The target is an OmpA family protein from Bacteroidales.

Target sequence: MFYSDNFSFKGNFSKTEPYLKDVPLLPIKVGETIVLKNIFYDFNSYQLKSESKIELNRLVGFLVQYPSVKIEISGHTDNVGSEEYNLSLSENRAKEVANYLINSGISAERLTSKGYGFTKPVSGNETEEDRSQNRRTEITIISK

Starting binder sequence: QDRARLRAVRFEEGDRTHIRIDAYPDGGAEPTPDVELAIWSAINHLLRHADLPDDALVEYEFRFRQ

Here is the predicted structure of the unmutated complex.
Amino acid sequence: MFYSDNFSFKGNFSKTEPYLKDVPLLPIKVGETIVLKNIFYDFNSYQLKSESKIELNRLVGFLVQYPSVKIEISGHTDNVGSEEYNLSLSENRAKEVANYLINSGISAERLTSKGYGFTKPVSGNETEEDRSQNRRTEITIISK
Amino acid sequence: QDRARLRAVRFEEGDRTHIRIDAYPDGGAEPTPDVELAIWSAINHLLRHADLPDDALVEYEFRFRQ
Repeated sequence: MFYSDNFSFKGNFSKTEPYLKDVPLLPIKVGETIVLKNIFYDFNSYQLKSESKIELNRLVGFLVQYPSVKIEISGHTDNVGSEEYNLSLSENRAKEVANYLINSGISAERLTSKGYGFTKPVSGNETEEDRSQNRRTEITIISK
Repeated sequence: QDRARLRAVRFEEGDRTHIRIDAYPDGGAEPTPDVELAIWSAINHLLRHADLPDDALVEYEFRFRQ
């Protein structure tokens, strides 16, 4: 409860009035997830947009620096379309991320990829804002 | 308990919203997988509560002491 209600990143902030926040660094347990915020795909596609390279190269750097870390890459969709379609789309998206990491020199044995379709929502699916939150790529820490 | 200061700036460039976050771990914090994952998780939490467009570009740097 300590930081949850006041831990907000809203409004406008600029170079002259930046948002400043002191936060505790809480340990991440094996099995916990991190959203890859800058993973962008073309609409109804598993092709990564070039903007995704910023986040992907950061992840490569992390995995190179810490060779004992193993991750699952998971794809997630909103609830628009069939379950089968979304399972396939999310699986292929997760594979595309894993392939990028492998092509960048990360050992395939450190990576798994899985599509979850819309079975693990983090928000409702009733508004576009909610659906946008559910359309995401995550990593799960398997070992570290 | 390790802590970090997060400094975030929002600006518009090239028809997209940009967020730049610098994280400054407390002096003495070492760059370990636990510390880096914890910073990443804190940034995730901040961004979950942000009202950002789908295509916002978020860049972040972890600024460990030399």

All structures and effects on binding described here are computational predictions, not measurements.

The first variant changes the binder from H to R at position 45 and Y to Q at position 60, and predicted binding is stronger. In the helix, H45 lies against target F7, whereas R45 only grazes target L26. In the third strand, Q60 keeps the contact that Y60 makes with target R58, and binder L37 gains one with target I34. These small shifts do not clearly explain the gain. Both substitutions enter the baseline.

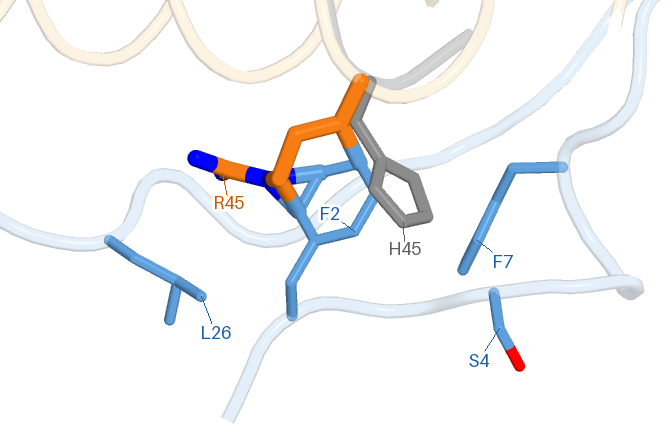
H to R at position 45 near target F7 and L26, with the old side chain gray, the new one orange and target residues blue. Only one of the repeated predictions is pictured each time, with dashes for its possible hydrogen bonds; only those that persist from model to model count as bonds in the text.

Next come D to E at position 2, I to V at position 21 and P to Y at position 33. The modelled interaction gets much weaker. E2 retains the backbone hydrogen bond to target L25, but the shorter V21 no longer reaches target F9. Y33, early in the helix, extends beyond target Y66 to F62, V69 and K144, while binder P31 loses its backbone hydrogen bond to Y66. The ring may be disturbing its neighbors.

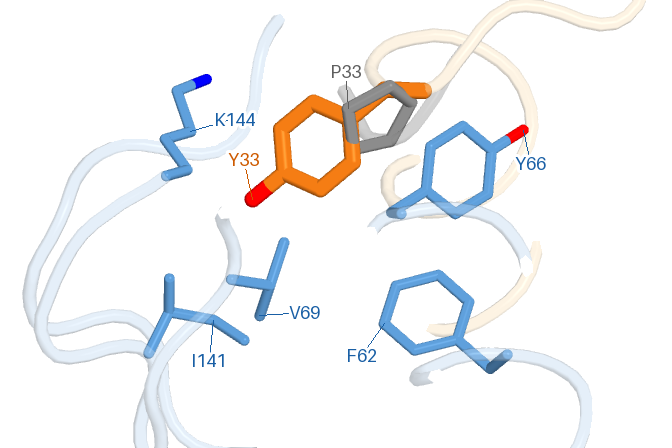
P to Y at position 33, with target F62, Y66, V69 and K144.

A variant with V to Y at position 9, P to V at position 33 and W to M at position 40 scores above the baseline. In the first strand, Y9 keeps target S14 and K15 and adds P18, a good partner for an aromatic ring. V33 adds target F62 to the contact with Y66. In the helix, M40 gives up the reach of W40 to target L36, R58, L59 and I139, settling against I34 and F62. Moderately sized hydrophobic groups may fit this patch better, though no substitution is tested alone. All three are carried forward.

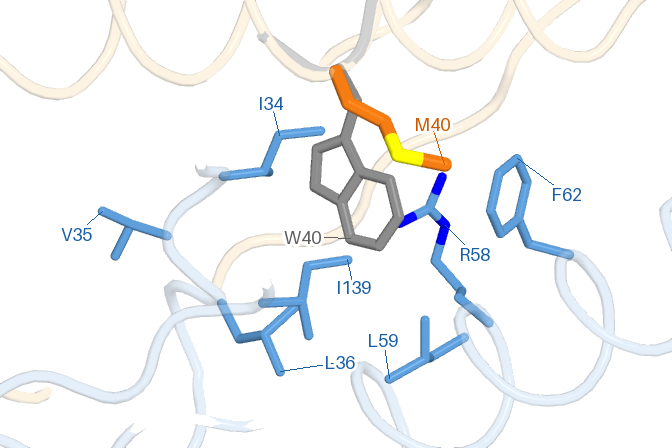
W to M at position 40, with target I34, L36, R58, L59, F62 and I139.

With A to I at position 8 and T to G at position 32, predicted affinity is much lower. I8 adds target F7 to F9 and Y19, but nearby hydrogen bonds disappear, from binder R7 to target K15 and from binder R10 to target F13. The branched side chain may push the strand out of place. G32 keeps its backbone bond to target Y66, although glycine could loosen the loop.

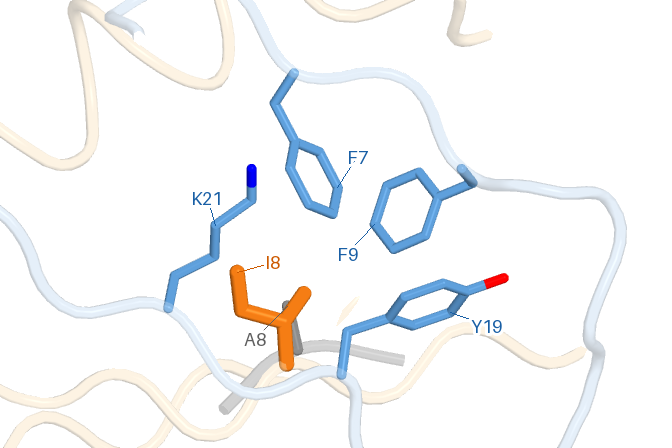
A to I at position 8, with target F7, F9 and Y19.

The calculation disfavors Q to W at position 1, D to F at position 54 and D to V at position 55. W1 moves from target P24 to L25. Loop residue D54, despite lying near acidic target E128, forms a salt bridge with R135 and a hydrogen bond with S132. F54 can make neither, and V55 loses a faint contact with target F40. Losing the polar interactions is a plausible cost.

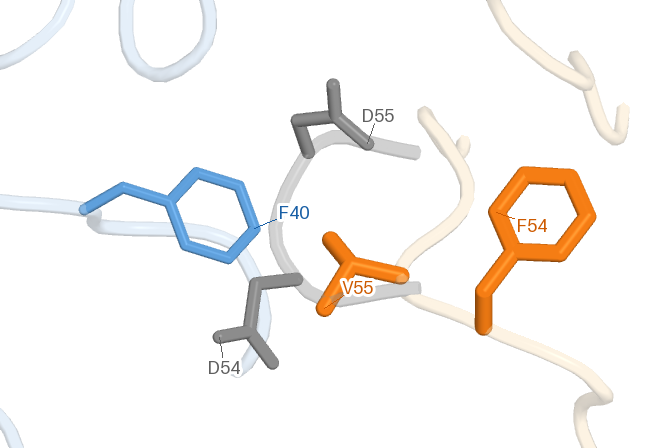
D to F at position 54 and D to V at position 55 near target F40, with the old binder overlaid on the new pose.

Combining A to P at position 4, S to E at position 41 and E to A at position 59 makes predicted binding far weaker. P4 still contacts target V23 and L25, but proline has no backbone NH and suits a paired strand poorly. E41 puts a charge against hydrophobic target I28, and A59 loses a marginal contact with target I54. The first two are the likelier causes.

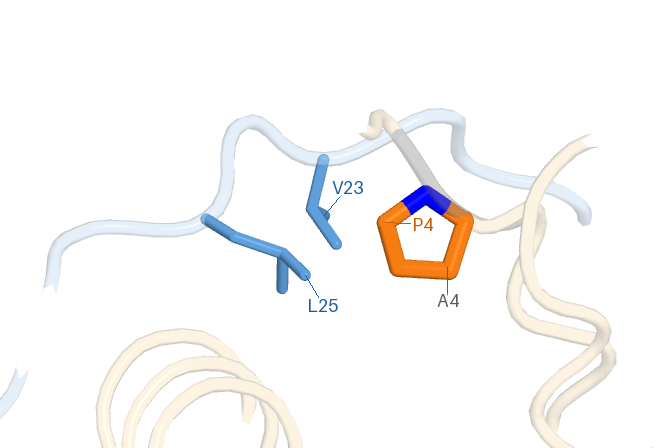
A to P at position 4, with target V23 and L25.

D to V at position 2 with A to F at position 4 scores below the baseline. Both residues keep their backbone hydrogen bonds, to target L25 and V23 respectively. F4 adds side-chain contact with V23, while binder L6 loses its own. The ring may simply displace an existing contact.

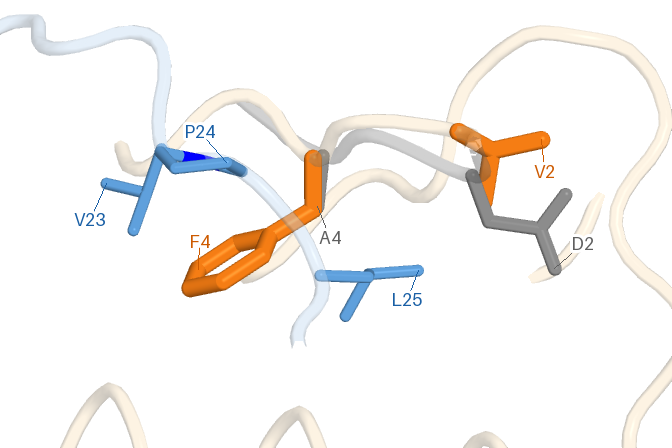
A to F at position 4 and D to V at position 2, with target V23, P24 and L25.

The next variant has R to W at position 7, V to P at position 35 and L to R at position 37. It is heavily disfavored, and the model cannot place it reliably. In the baseline, R7 bonds to the backbone of target K15 and lies along P18 and L20, V35 brushes target L25, and L37 nestles among target I28, I34, F62 and I141. A charge in that hydrophobic cluster, a proline in the helix or the loss of the arginine could each be damaging.

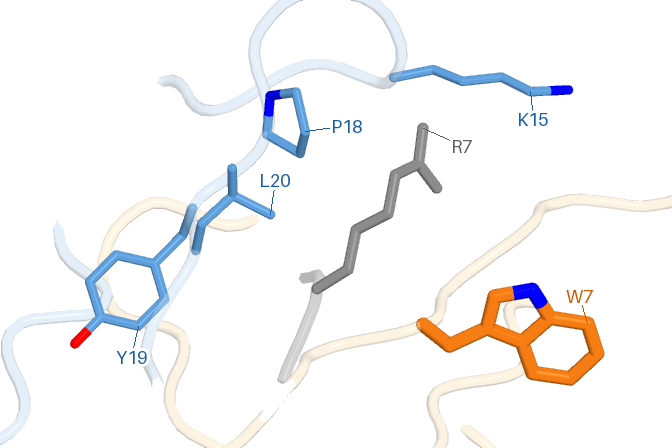
R to W at position 7, overlaid on the baseline pose with target K15, P18 and L20.

With L to F at position 6, L to M at position 47 and A to W at position 50, predicted affinity is essentially unchanged. F6 preserves the contacts with target K21 and V23, M47 stays against target K37, and W50 adds target Y19 to F9. The salt bridge to target D22 passes from binder R5 to R3. These hydrophobic replacements appear tolerated, but the baseline is kept.

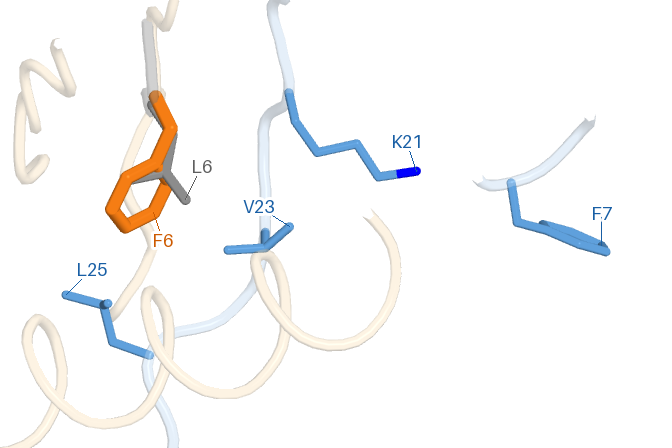
L to F at position 6, with target F7, K21, V23 and L25.

T to I at position 32 and E to W at position 36 leave the modelled interaction much weaker. Both original residues hydrogen-bond to target Y66, T32 through its backbone. I32 hardly meets that tyrosine, and helix residue W36 retains only target F62. Losing this hold on Y66 probably matters.

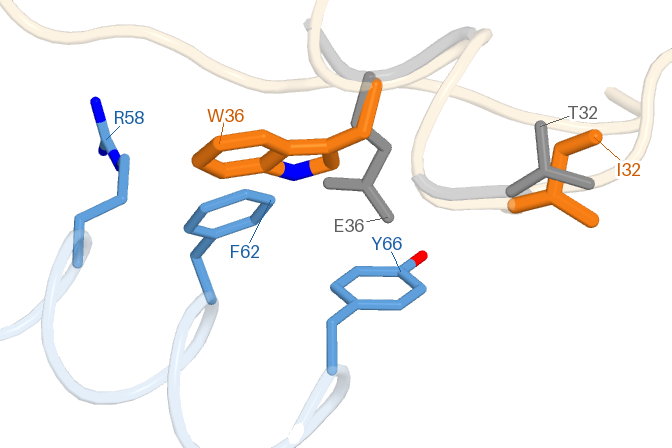
E to W at position 36 and T to I at position 32, with target R58, F62 and Y66.

A variant with E to D at position 36 and L to I at position 46 falls far below the baseline in the calculation. D36 keeps the contacts with target F62 and Y66, including the hydrogen bond. I46 retains target F7 and F9 but loses Y19, and binder A56 loses its backbone bond to target N38. These differences seem small for such a drop, though both new residues are poorer helix formers than those they replace.

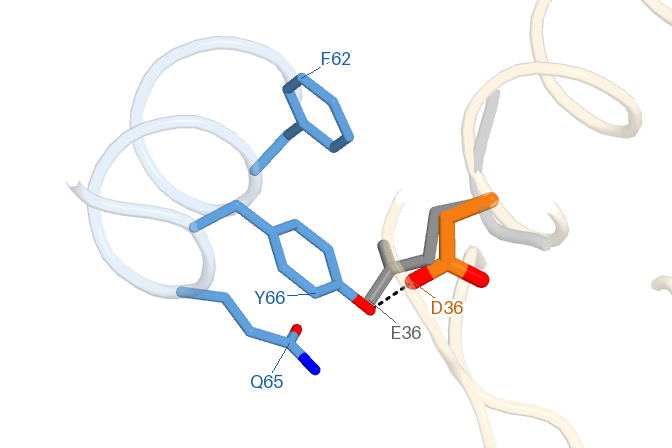
E to D at position 36, with target F62, Q65 and Y66.

Predicted binding drops sharply with R to S at position 5, L to A at position 6 and R to M at position 10. The first strand slips along the target: A6 pairs with target V23 instead of K21, and M10 with target Y19 instead of F13. Binder R7 takes over the salt bridge from R5 to target D22, and binder D2 leaves target L25. The original side chains may help set the strand's register.

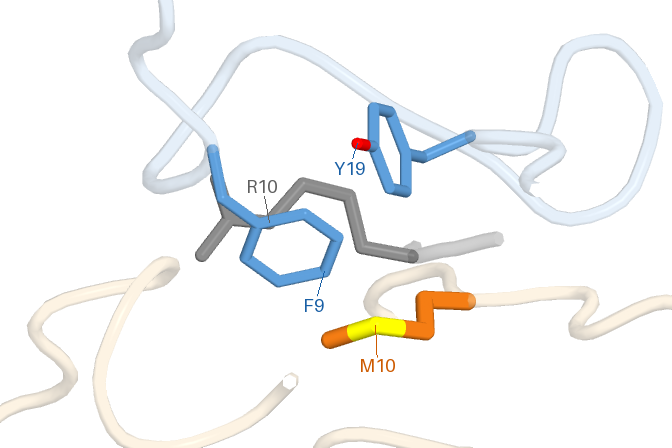
R to M at position 10 with target F9 and Y19, the old binder overlaid on the new pose.

R to Q at position 5, L to M at position 6 and P to Y at position 31 are strongly disfavored by the calculation. Neither Q5 nor M6 keeps a consistent target contact, so the salt bridge to target D22 and the pairing with K21 are gone. Loop residue Y31 meets target F9 instead of Y66, and binder D54 loses target R135. Such scattered changes suggest a broadly altered binding mode.

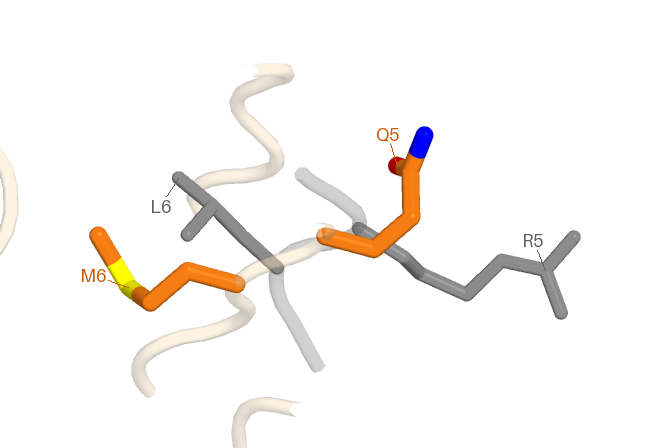
L to M at position 6 and R to Q at position 5, the old binder overlaid on the new pose, with no target residue close enough to draw.

Predicted affinity is lower with Q to N at position 1, L to I at position 46 and D to Y at position 51. N1 loses target P24, and loop residue Y51 trades target K10 for E129. I46 touches Y19 but no longer F7 or F9 of the target. In both variants that carry it, isoleucine covers only part of the aromatic cluster that leucine spans.

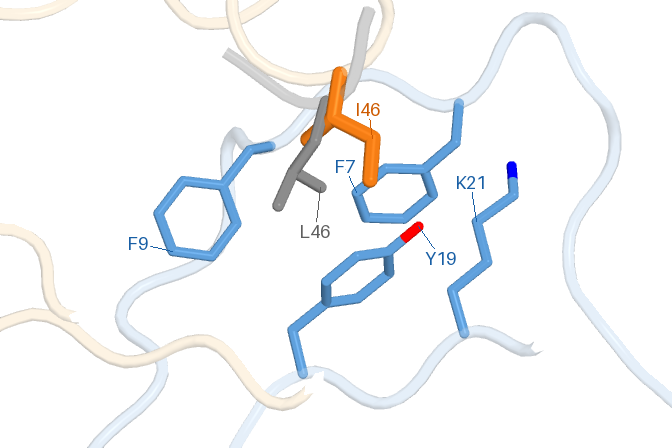
L to I at position 46, with target F7, F9 and Y19.

A variant with Q to F at position 1 and R to W at position 10 scores about level with the baseline, which is retained. F1 touches target L26 in place of P24. W10 loses the hydrogen bond to target G11 but lies against F9, K10 and G11 and keeps the backbone pairing with F13. Binder R45 also gains a salt bridge to target D5. Gains and losses may cancel.

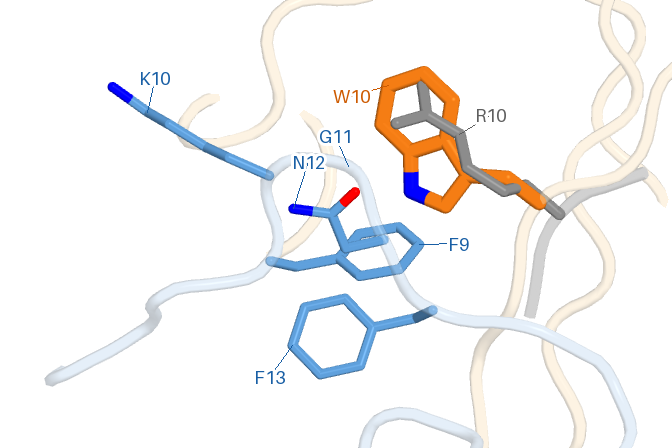
R to W at position 10, with target F9, K10, G11 and F13.

With A to M at position 8, L to W at position 46 and L to F at position 52, predicted binding is far weaker and no dependable complex emerges. In the baseline, A8 and L46 both contact target F9 and Y19, and loop residue L52 grazes F9. Enlarging all three probably overfills a shared space.

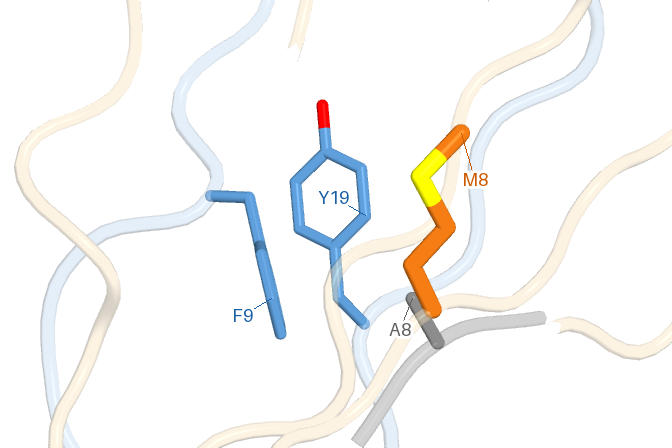
A to M at position 8, overlaid on the baseline pose with target F9 and Y19.

D to I at position 2 and V to Y at position 33 greatly weaken the modelled interaction. I2 keeps the contacts with target L25. Y33 again reaches target V69 and K144, and its backbone bonds to Y66, but binder P31 and E36 lose their hydrogen bonds to that residue. The repeated loss at P31 points to excess bulk at position 33, although both tyrosine variants also replace D2.

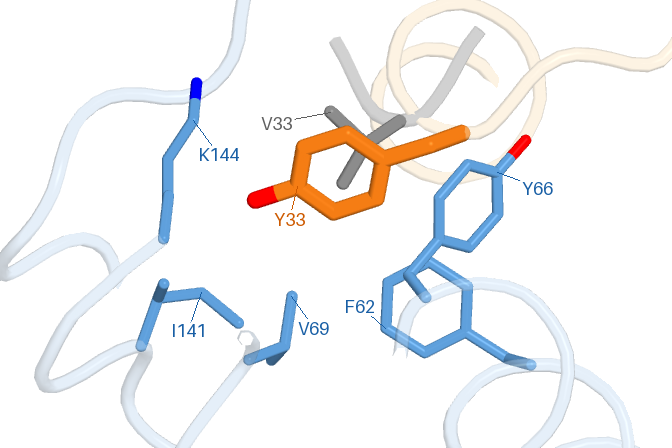
V to Y at position 33, with target F62, Y66, V69 and K144.

A variant with L to Y at position 37, L to D at position 47 and A to V at position 50 scores far below the baseline, with its placement on the target left uncertain. Y37 may be too large and polar for the leucine's site among target I28, I34, F62 and I141. D47 removes a nonpolar side chain from beside target K37, and V50 adds branching next to target F9. Size alone at position 50 is an unlikely cause, since tryptophan is tolerated there.

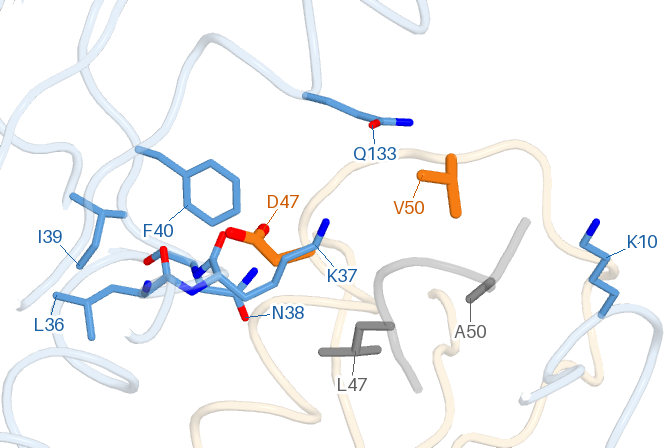
L to D at position 47 and A to V at position 50, overlaid on the baseline pose with target K10, K37, N38 and F40.

The best design overall is the third variant, carrying R45, Q60, Y9, V33 and M40. Its predicted binding is stronger than that of the starting binder, and its interface is modelled with confidence.

Final binder sequence: QDRARLRAYRFEEGDRTHIRIDAYPDGGAEPTVDVELAIMSAINRLLRHADLPDDALVEQEFRFRQ

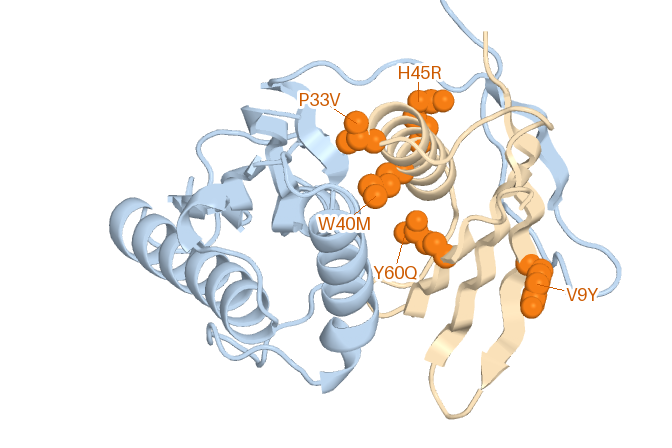
The final complex, with the target pale blue, the binder pale orange and side chains that differ from the start as orange spheres.

Because substitutions always come in groups, preferences at single positions are inferences. The predictions favor a binder whose first strand pairs with target Y19, K21, V23, L25 and F13, with alanine at positions 4 and 8, R5 facing target D22, leucine or phenylalanine at 6, R7 reaching target K15 and Y9 against target P18. Along the helix they favor moderately sized hydrophobic residues: V33, L37 and M40 for the target patch of I28, I34, F62 and I141, and L46 for target F7, F9 and Y19. Polar anchors complete the interface, with binder E36 and the backbone at 31 and 32 holding target Y66, and binder D54 engaging target S132 and R135.

The calculations argue against extra bulk at 4, 8, 33 and 46, charged or aromatic residues at 37, and new prolines in the strand or helix. Large rings appear tolerated at 1, 6, 10 and 50, but added contact brings no predicted benefit where it comes with the loss of these hydrogen bonds to Y66 or F13.